The site on this bacterial transcriptional regulator posed a problem of mixed chemistry: a binder had to cover hydrophobic side chains spread over several helices while accommodating the charged and polar groups around them.

Target sequence: MDQVEIFKALSNKTRLQILAWLKEPAVNFPEQPAGADFETVGVCVGQIQLKSGLSQSTISEYLSILQRAELISSTRIGQWTYYKRNKEGLEKLSEIINTAL

Starting minibinder, 80 residues: MSKLEKELLKFPPKHRKAIKKIIDEQGLDYEKSKEEVKEIVEDLKELVKNAKEDDELGKILKKMLELLKMVYEVLDKLVN

This is the structural model for those sequences.
Amino acid sequence: MDQVEIFKALSNKTRLQILAWLKEPAVNFPEQPAGADFETVGVCVGQIQLKSGLSQSTISEYLSILQRAELISSTRIGQWTYYKRNKEGLEKLSEIINTAL
Amino acid sequence: MSKLEKELLKFPPKHRKAIKKIIDEQGLDYEKSKEEVKEIVEDLKELVKNAKEDDELGKILKKMLELLKMVYEVLDKLVN
């Protein structure tokens, strides 16, 4: 993981806010149907977009940036895509940052 | 030796490569880069202030904040 990619992912207030929302999805988002549990699959992309107030293209770009940086992971169920924090990715990045800094 | 390289020597060797990479990625308009980094630093300060001690994202943000403060310092010297 390149430090520049981490910096780029974290250099936007809204992307940081998305990461903050995804720490506690049940606090930040409405309940999802059975089989789409927040802990298992994460938050539906439509709900992330609604809360952010951003266009579909902008939110898609932001989630792509966060995913490439391994800060979030996606799960697709039918037509719906869900995002959650990537616990393993966050742990790896924490170790990389501590070693590099 | 460039002005950038001279300013980087003021920091510990372990930070120089990371600072240079970030500045180079921001481009050659150092004034614009300085203002952008300043805005990111302020946003990170707010999130770090509210981060819990054992939050892995909070730990990453704290370290990134330290690095970006050094980046800002270098950019400030390059434009002043």
């Amino acid at each position: 993981m390149d430090q520049v990619e981490i910096f780029k992912a974290l250099s936007n207030k809204t992307r940081l806010q998305i990461l903050a929302w995804l720490k506690e999805p049940a606090v930040n988002f409405p309940e999802q149907p059975a089989g789409a549990d927040f802990e298992t699959v994460g938050v539906c992309v439509g709900q992330i977009q609604l809360k952010s107030g951003l266009s579909q293209s902008t939110i898609s770009e932001y989630l792509s940036i966060l995913q490439r940086a391994e800060l979030i992971s996606s799960t697709r169920i039918g037509q719906w895509t869900y995002y959650k924090r990537n616990k393993e990715g966050l742990e790896k990045l924490s170790e990389i940052i501590n070693t590099a800094l | 030796m460039s002005k950038l390289e001279k300013e980087l020597l003021k920091f510990p060797p372990k930070h120089r490569k990371a600072i240079k990479k970030i500045i180079d990625e921001q481009g050659l308009d150092y004034e614009k880069s300085k203002e952008e980094v300043k805005e990111i630093v302020e946003d990170l300060k707010e999130l770090v202030k509210n981060a819990k001690e054992d939050d892995e994202l909070g730990k990453i943000l704290k370290k990134m904040l330290e690095l970006l403060k050094m980046v800002y310092e270098v950019l400030d010297k390059l434009v002043n």

All structures and binding outcomes here were computed predictions, and none was measured. Each round altered the current lead, the best binder so far, and was judged against it.

In round 1, the variant with glutamate in place of Asn50 was predicted to bind about as tightly as the starting design, which remained the lead. Neither side chain made steady target contact from this spot on binder helix 3.

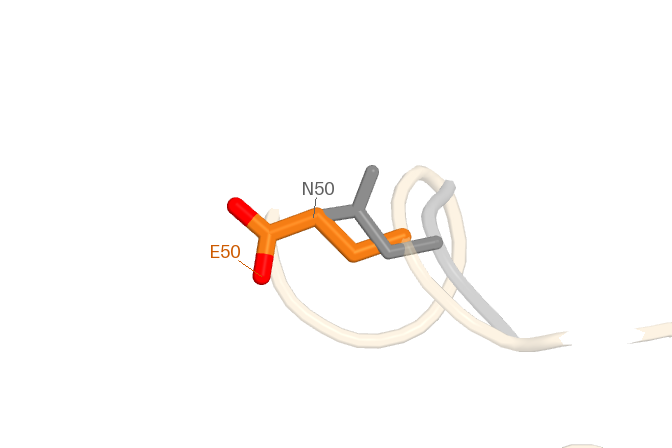
Glutamate in place of Asn50, with the old side chain gray and the new orange; target residues, blue in close-ups, are too distant to appear. Each close-up shows one of several predicted models, with close polar atoms joined by dashes; the discussion ignores those that don't recur across predictions.

Round 2 put tyrosine in place of Asp43 and leucine in place of Lys63, and predicted affinity stayed roughly level. Tyr43, on helix 3, kept target Lys13, reached Leu16 and hydrogen-bonded to Gln17, while Leu63, on helix 4, touched target Asn98 as well as Ile97. Binder Gln26 and Ile40 lost target Phe7, perhaps cancelling those gains. Neither substitution was kept.

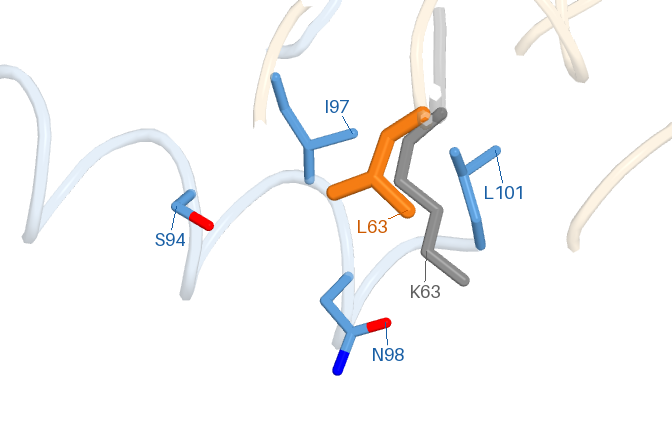
Leucine in place of Lys63, with target Ser94, Ile97, Asn98 and Leu101.

In round 3, isoleucine in place of Val37 and glycine in place of Lys63 appeared to improve modelled binding, and both were carried forward. The extra carbon of Ile37 reached from helix 3 to target Phe7, which valine had not steadily touched. Gly63 only grazed target Ile97 and Asn98. Either better cover of the aromatic ring or removal of a charge beside Ile97 could have helped.

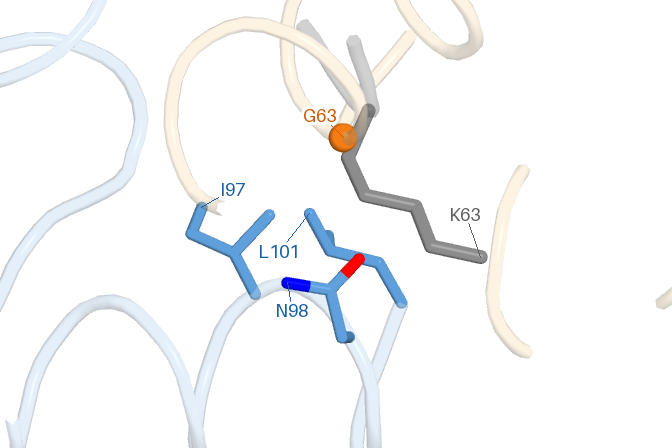
Glycine in place of Lys63, with target Ile97, Asn98 and Leu101.

The round 4 variant, with threonine in place of Leu44, was predicted to bind far less tightly than the current lead. Leucine had rested against target Leu16 from helix 3, and the shorter, more polar threonine made no steady contact, presumably leaving hydrophobic surface uncovered.

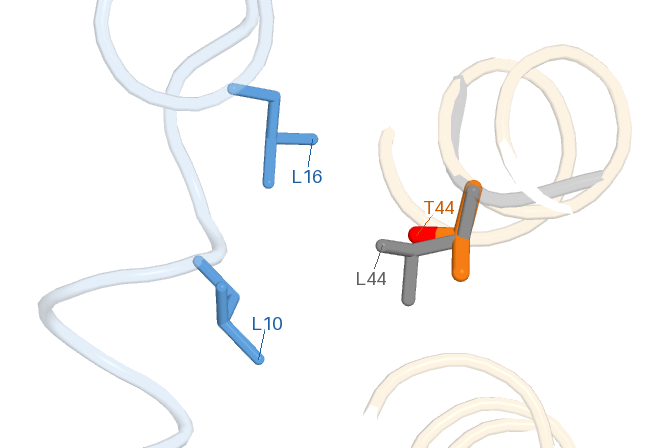
Threonine in place of Leu44, with target Leu10 and Leu16.

With tyrosine in place of Ile40 and threonine in place of Ile60, computed affinity in round 5 sank below the lead's. Tyr40 still met target Phe7 and Ser11, but Thr60, on helix 4, held only target Leu93, giving up Leu90 and Ser94. Binder Leu44 and Met64 also lost contacts, so either the added bulk or the added polarity may have been responsible.

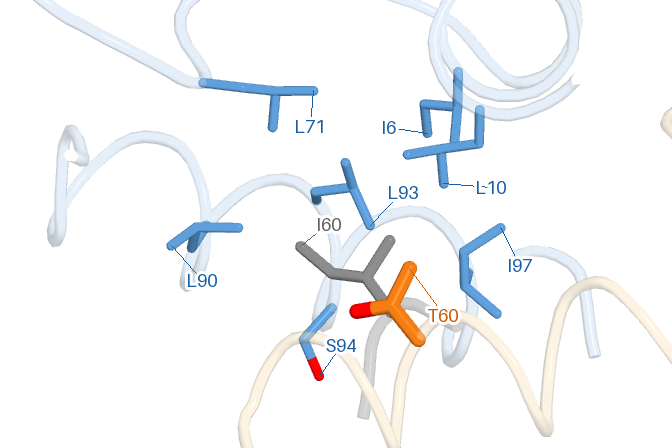
Threonine in place of Ile60, with target residues including Leu90, Leu93 and Ser94.

In round 6, asparagine in place of Asp43 appeared to strengthen predicted binding, and it joined the lead. Both side chains lay against target Lys13, and the aspartate had formed no salt bridge there. A neutral amide may have been cheaper to shield from water, though the contacts did not show why it won.

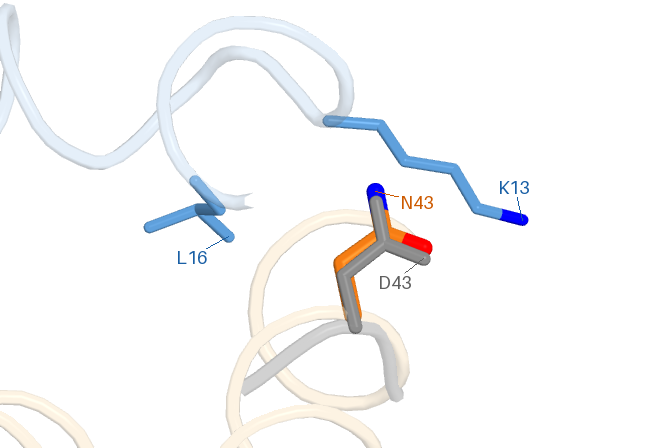
Asparagine in place of Asp43, with target Lys13 and Leu16.

Round 7's variant, with glutamine in place of Asn43, was expected to bind much more weakly than the current lead. Although one methylene longer, glutamine scarcely touched target Lys13, suggesting that fit mattered here as well as neutrality.

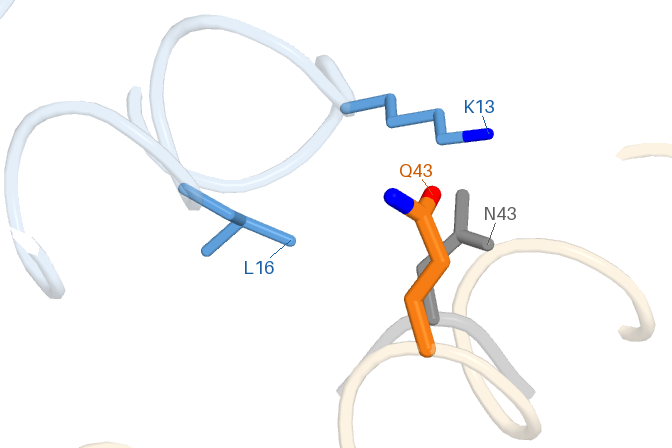
Glutamine in place of Asn43, with target Lys13 and Leu16.

Round 8 put glutamine in place of Glu56, and predicted affinity fell steeply. This helix 4 position kept its packing against target Leu90 and its hydrogen bond to Ser94, but lost Glu91. That modest change hardly explained the drop, so the missing negative charge may have mattered.

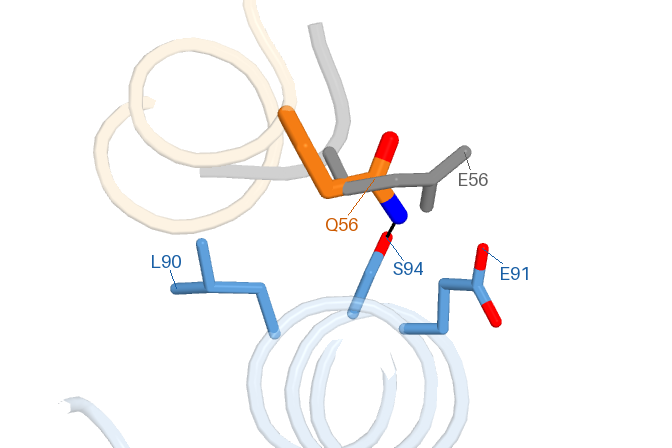
Glutamine in place of Glu56, with target Leu90, Glu91 and Ser94.

In round 9, histidine in place of Ile37 appeared to impair modelled binding severely. Contact with target Phe7 gave way to a glancing touch on Val4. The polar imidazole was probably a poor substitute for an aliphatic group against that ring.

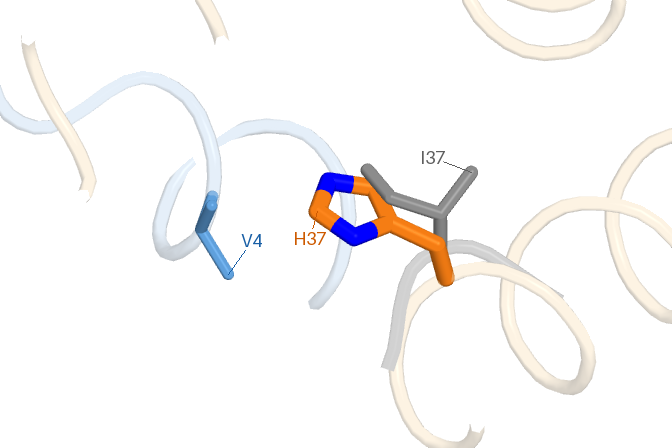
Histidine in place of Ile37, with target Val4 and the old binder overlaid on the new pose.

The round 10 variant, with valine in place of Gln26 and aspartate in place of Asn43, was predicted to bind less tightly than the lead. Position 26, on helix 2, still met target Phe7, and position 43 still met target Lys13. Restoring the aspartate undid round 6 and could account for the decline, leaving valine's effect unresolved.

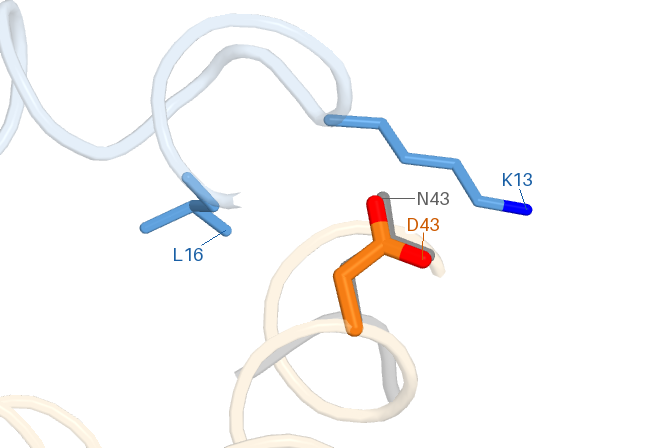
Aspartate in place of Asn43, with target Lys13 and Leu16.

With glutamine in place of Ile40 in round 11, computed affinity dropped far below the lead's. Isoleucine had covered target Phe7 and Ser11, whereas glutamine kept only Phe7, and binder Met64 lost target Leu10. An amide likely paid a desolvation cost in these nonpolar surroundings.

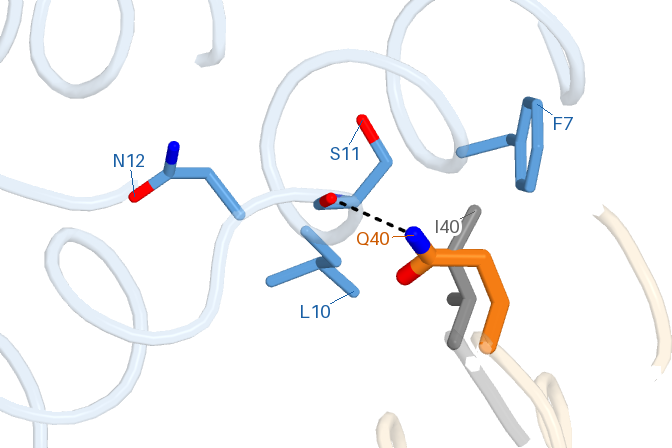
Glutamine in place of Ile40, with target Phe7, Leu10, Ser11 and Asn12.

In round 12, lysine in place of both Glu31 and Gly63 appeared to weaken predicted binding greatly. Position 31, on helix 3, had no steady target contact either way. Lys63 packed against target Ile97 and Leu101, which glycine had only brushed, but binder His15 lost its hydrogen bond to the backbone of target Ala100. Lysine may have crowded the target's C-terminus, consistent with round 3, although neither round isolated it.

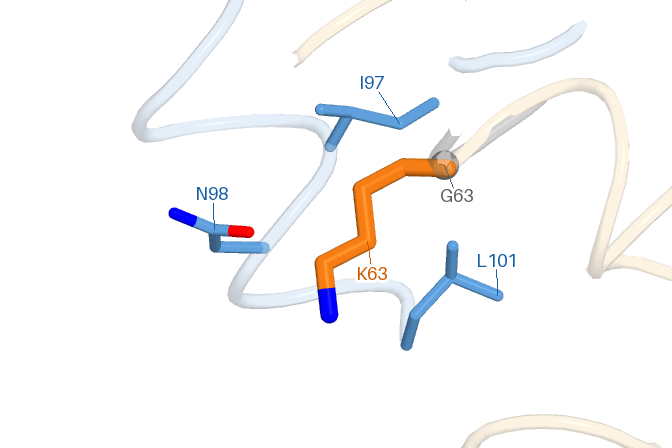
Lysine in place of Gly63, with target Ile97, Asn98 and Leu101.

Round 13's variant, with serine in place of Glu56, was modelled as binding far less tightly than the current lead. Serine still touched target Leu90 and Glu91 but lost the hydrogen bond to Ser94. Since glutamine had kept that bond and also fared badly, loss of the carboxylate was the likelier common cause.

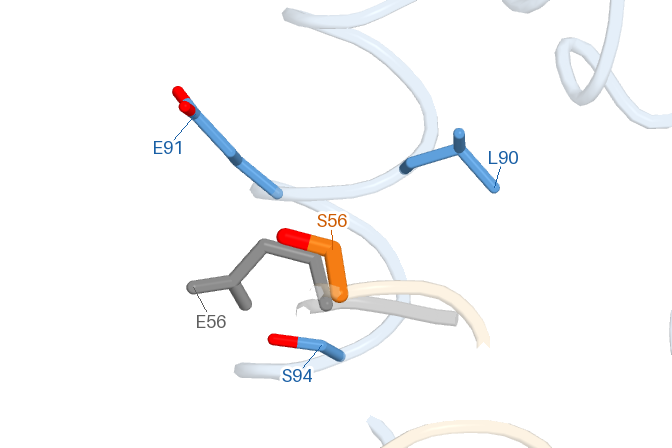
Serine in place of Glu56, with target Leu90, Glu91 and Ser94.

Round 14 again put glutamate in place of Asn50, and predicted affinity rose, making this the current lead. Where asparagine had no steady partner, Glu50 formed a salt bridge with target Lys13. That bridge had been absent in round 1. Perhaps removing the binder's nearby Asp43 charge had since made a new acid more welcome, though other positions had changed too.

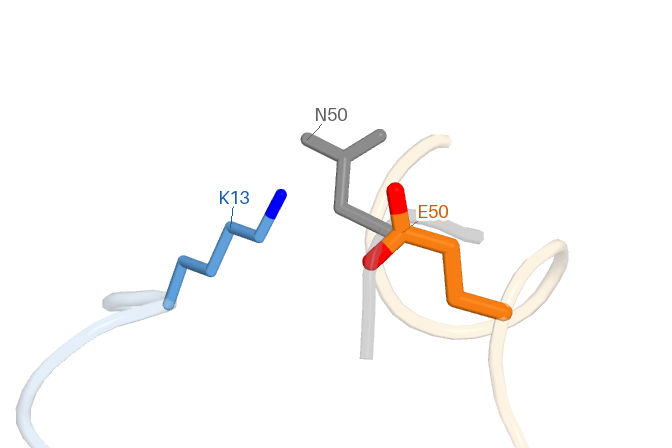
Glutamate in place of Asn50, with target Lys13 and the old binder overlaid on the new pose.

In round 15, lysine in place of Glu36 appeared to damage modelled binding badly. The helix 3 glutamate had formed a salt bridge with target Lys8, and lysine, presumably repelled, found no steady partner. The binder shifted, and its Lys14 lost contact with target Asn98, Thr99 and Ala100.

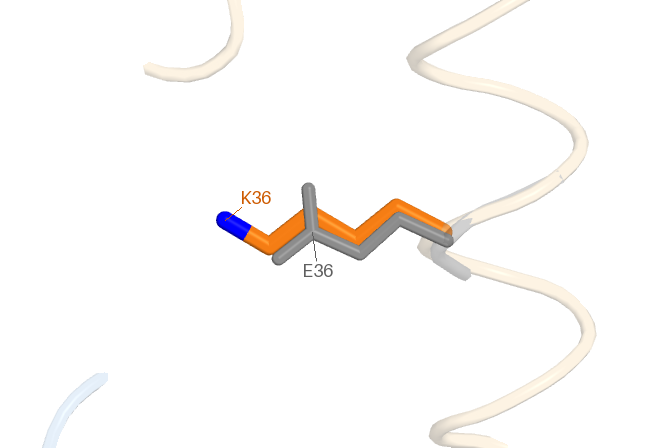
Lysine in place of Glu36, with the old binder overlaid on the new pose and no target residue near enough to draw.

The round 16 variant, with tyrosine in place of Asn43 and threonine in place of Leu47, was predicted to bind much less tightly than the lead. Tyr43 lay against target Lys13, whereas asparagine in this lead only skimmed target Ser11. Leu47, on helix 3, had spanned target Ser11, Asn12, Lys13 and Leu16, but threonine hardly reached Leu16, and the pose moved. Losing leucine's coverage was a plausible cause, though tyrosine may have contributed.

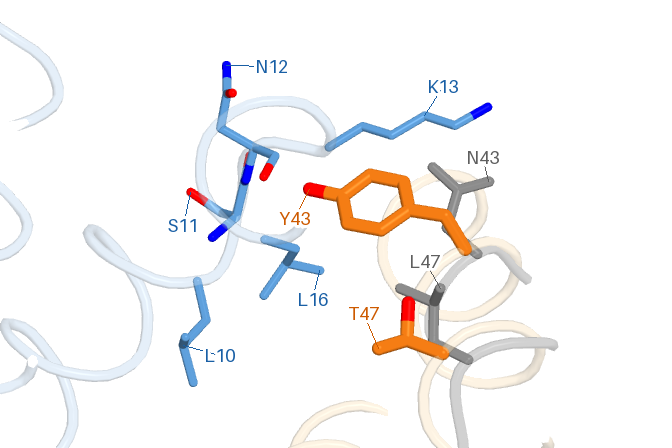
Threonine in place of Leu47 and tyrosine in place of Asn43, with target Leu10 through Lys13 and Leu16, the old binder overlaid on the new pose.

With tyrosine in place of Met64 in round 17, computed affinity fell sharply. Both residues reached from helix 4 to target Phe7, Leu10 and Ile97, but binder Lys14 and Ile22 lost contacts elsewhere. A rigid, hydroxyl-bearing ring probably fitted this hydrophobic cluster less well than flexible methionine.

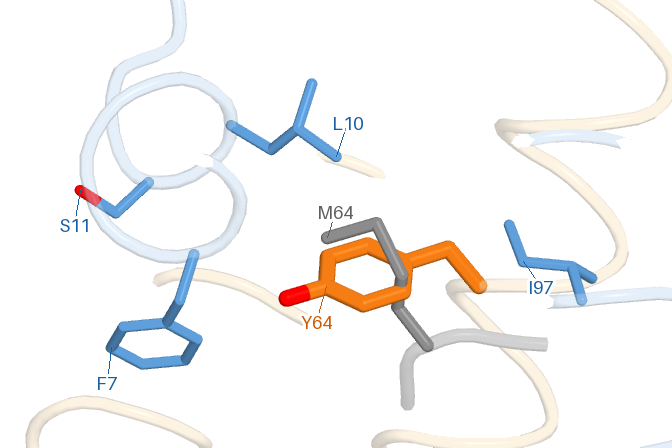
Tyrosine in place of Met64, with target Phe7, Leu10, Ser11 and Ile97.

In round 18, alanine in place of Leu47 appeared to impair predicted binding. The methyl group gave up target Ser11, Asn12 and Lys13 and only grazed Leu16, while binder Glu56 lost a salt bridge to target Arg85. This single substitution supported the idea that leucine's reach mattered.

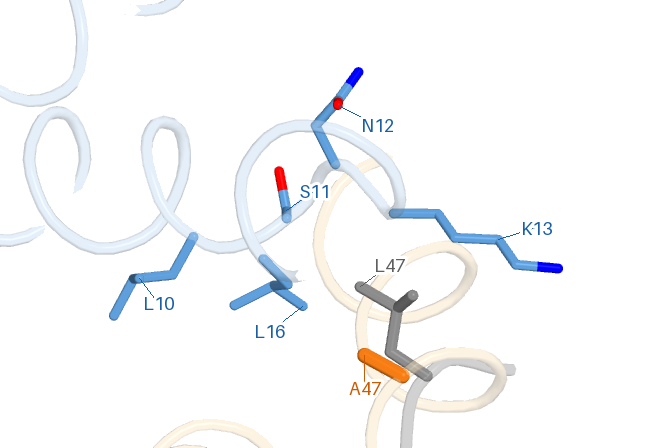
Alanine in place of Leu47, with target Leu10 through Lys13 and Leu16.

Round 19's variant, with isoleucine in place of Leu57, was predicted to bind about as tightly as the current lead and was not kept. Leucine, on helix 4, had nestled against target Leu10, Leu16 and Leu19, while isoleucine merely brushed Leu16 and Leu90. Binder Leu61 picked up target Leu10, possibly compensating.

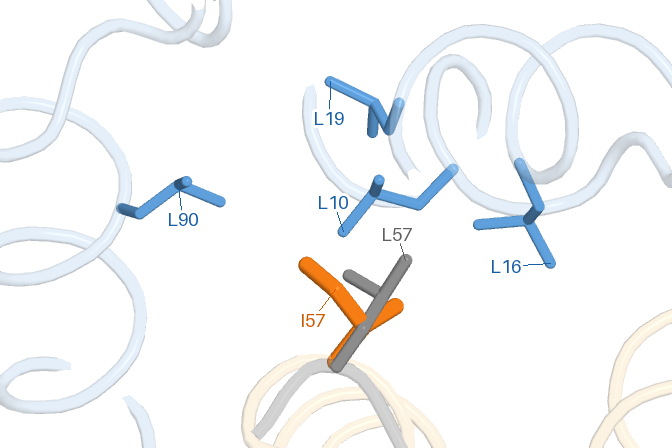
Isoleucine in place of Leu57, with target Leu10, Leu16, Leu19 and Leu90.

The best design overall came from round 14 and carried Ile37, Asn43, Glu50 and Gly63. It had a confidently modelled interface and was predicted to bind far better than the start.

Final sequence: MSKLEKELLKFPPKHRKAIKKIIDEQGLDYEKSKEEIKEIVENLKELVKEAKEDDELGKILKGMLELLKMVYEVLDKLVN

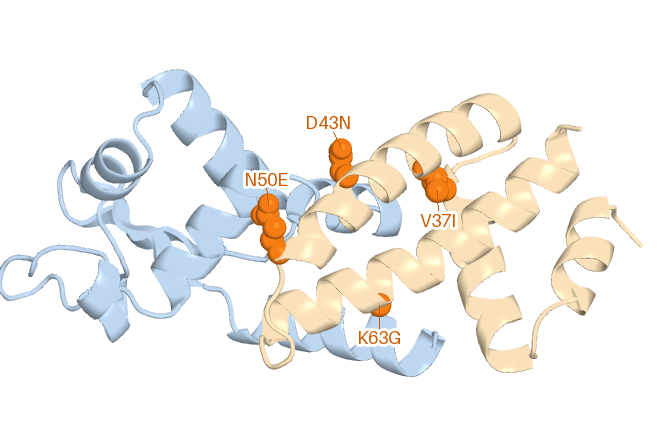
The final complex, with the target pale blue, the binder pale orange and side chains that differ from the start as orange spheres.

The predictions favored a largely aliphatic centre. Binder Leu44, Leu47, Leu57 and Leu61 covered the target between Leu10 and Leu19, Ile60 met target Leu93, and Met64, Leu67 and Leu68 gathered around target Phe7. Isoleucine was preferred to the polar replacements tried at binder positions 37 and 40, although in the final pose Ile37 had no steady contact and Ile40 lay against target Lys8.

At the rim, they favored acids facing the target's bases: binder Glu36 with Lys8, Glu50 with Lys13 and Glu56 with Arg85, alongside the untested Asp55 with Lys23. Asparagine did best at binder position 43. Glycine at 63, tested only in pairs, went with the better designs, and binder Lys14 and His15 held the target's C-terminal backbone. What the predictions disfavored was shortening the hydrophobic side chains or making them polar, putting tyrosine at 64, lengthening the amide at 43, and neutralizing Glu56 or reversing the charge of Glu36.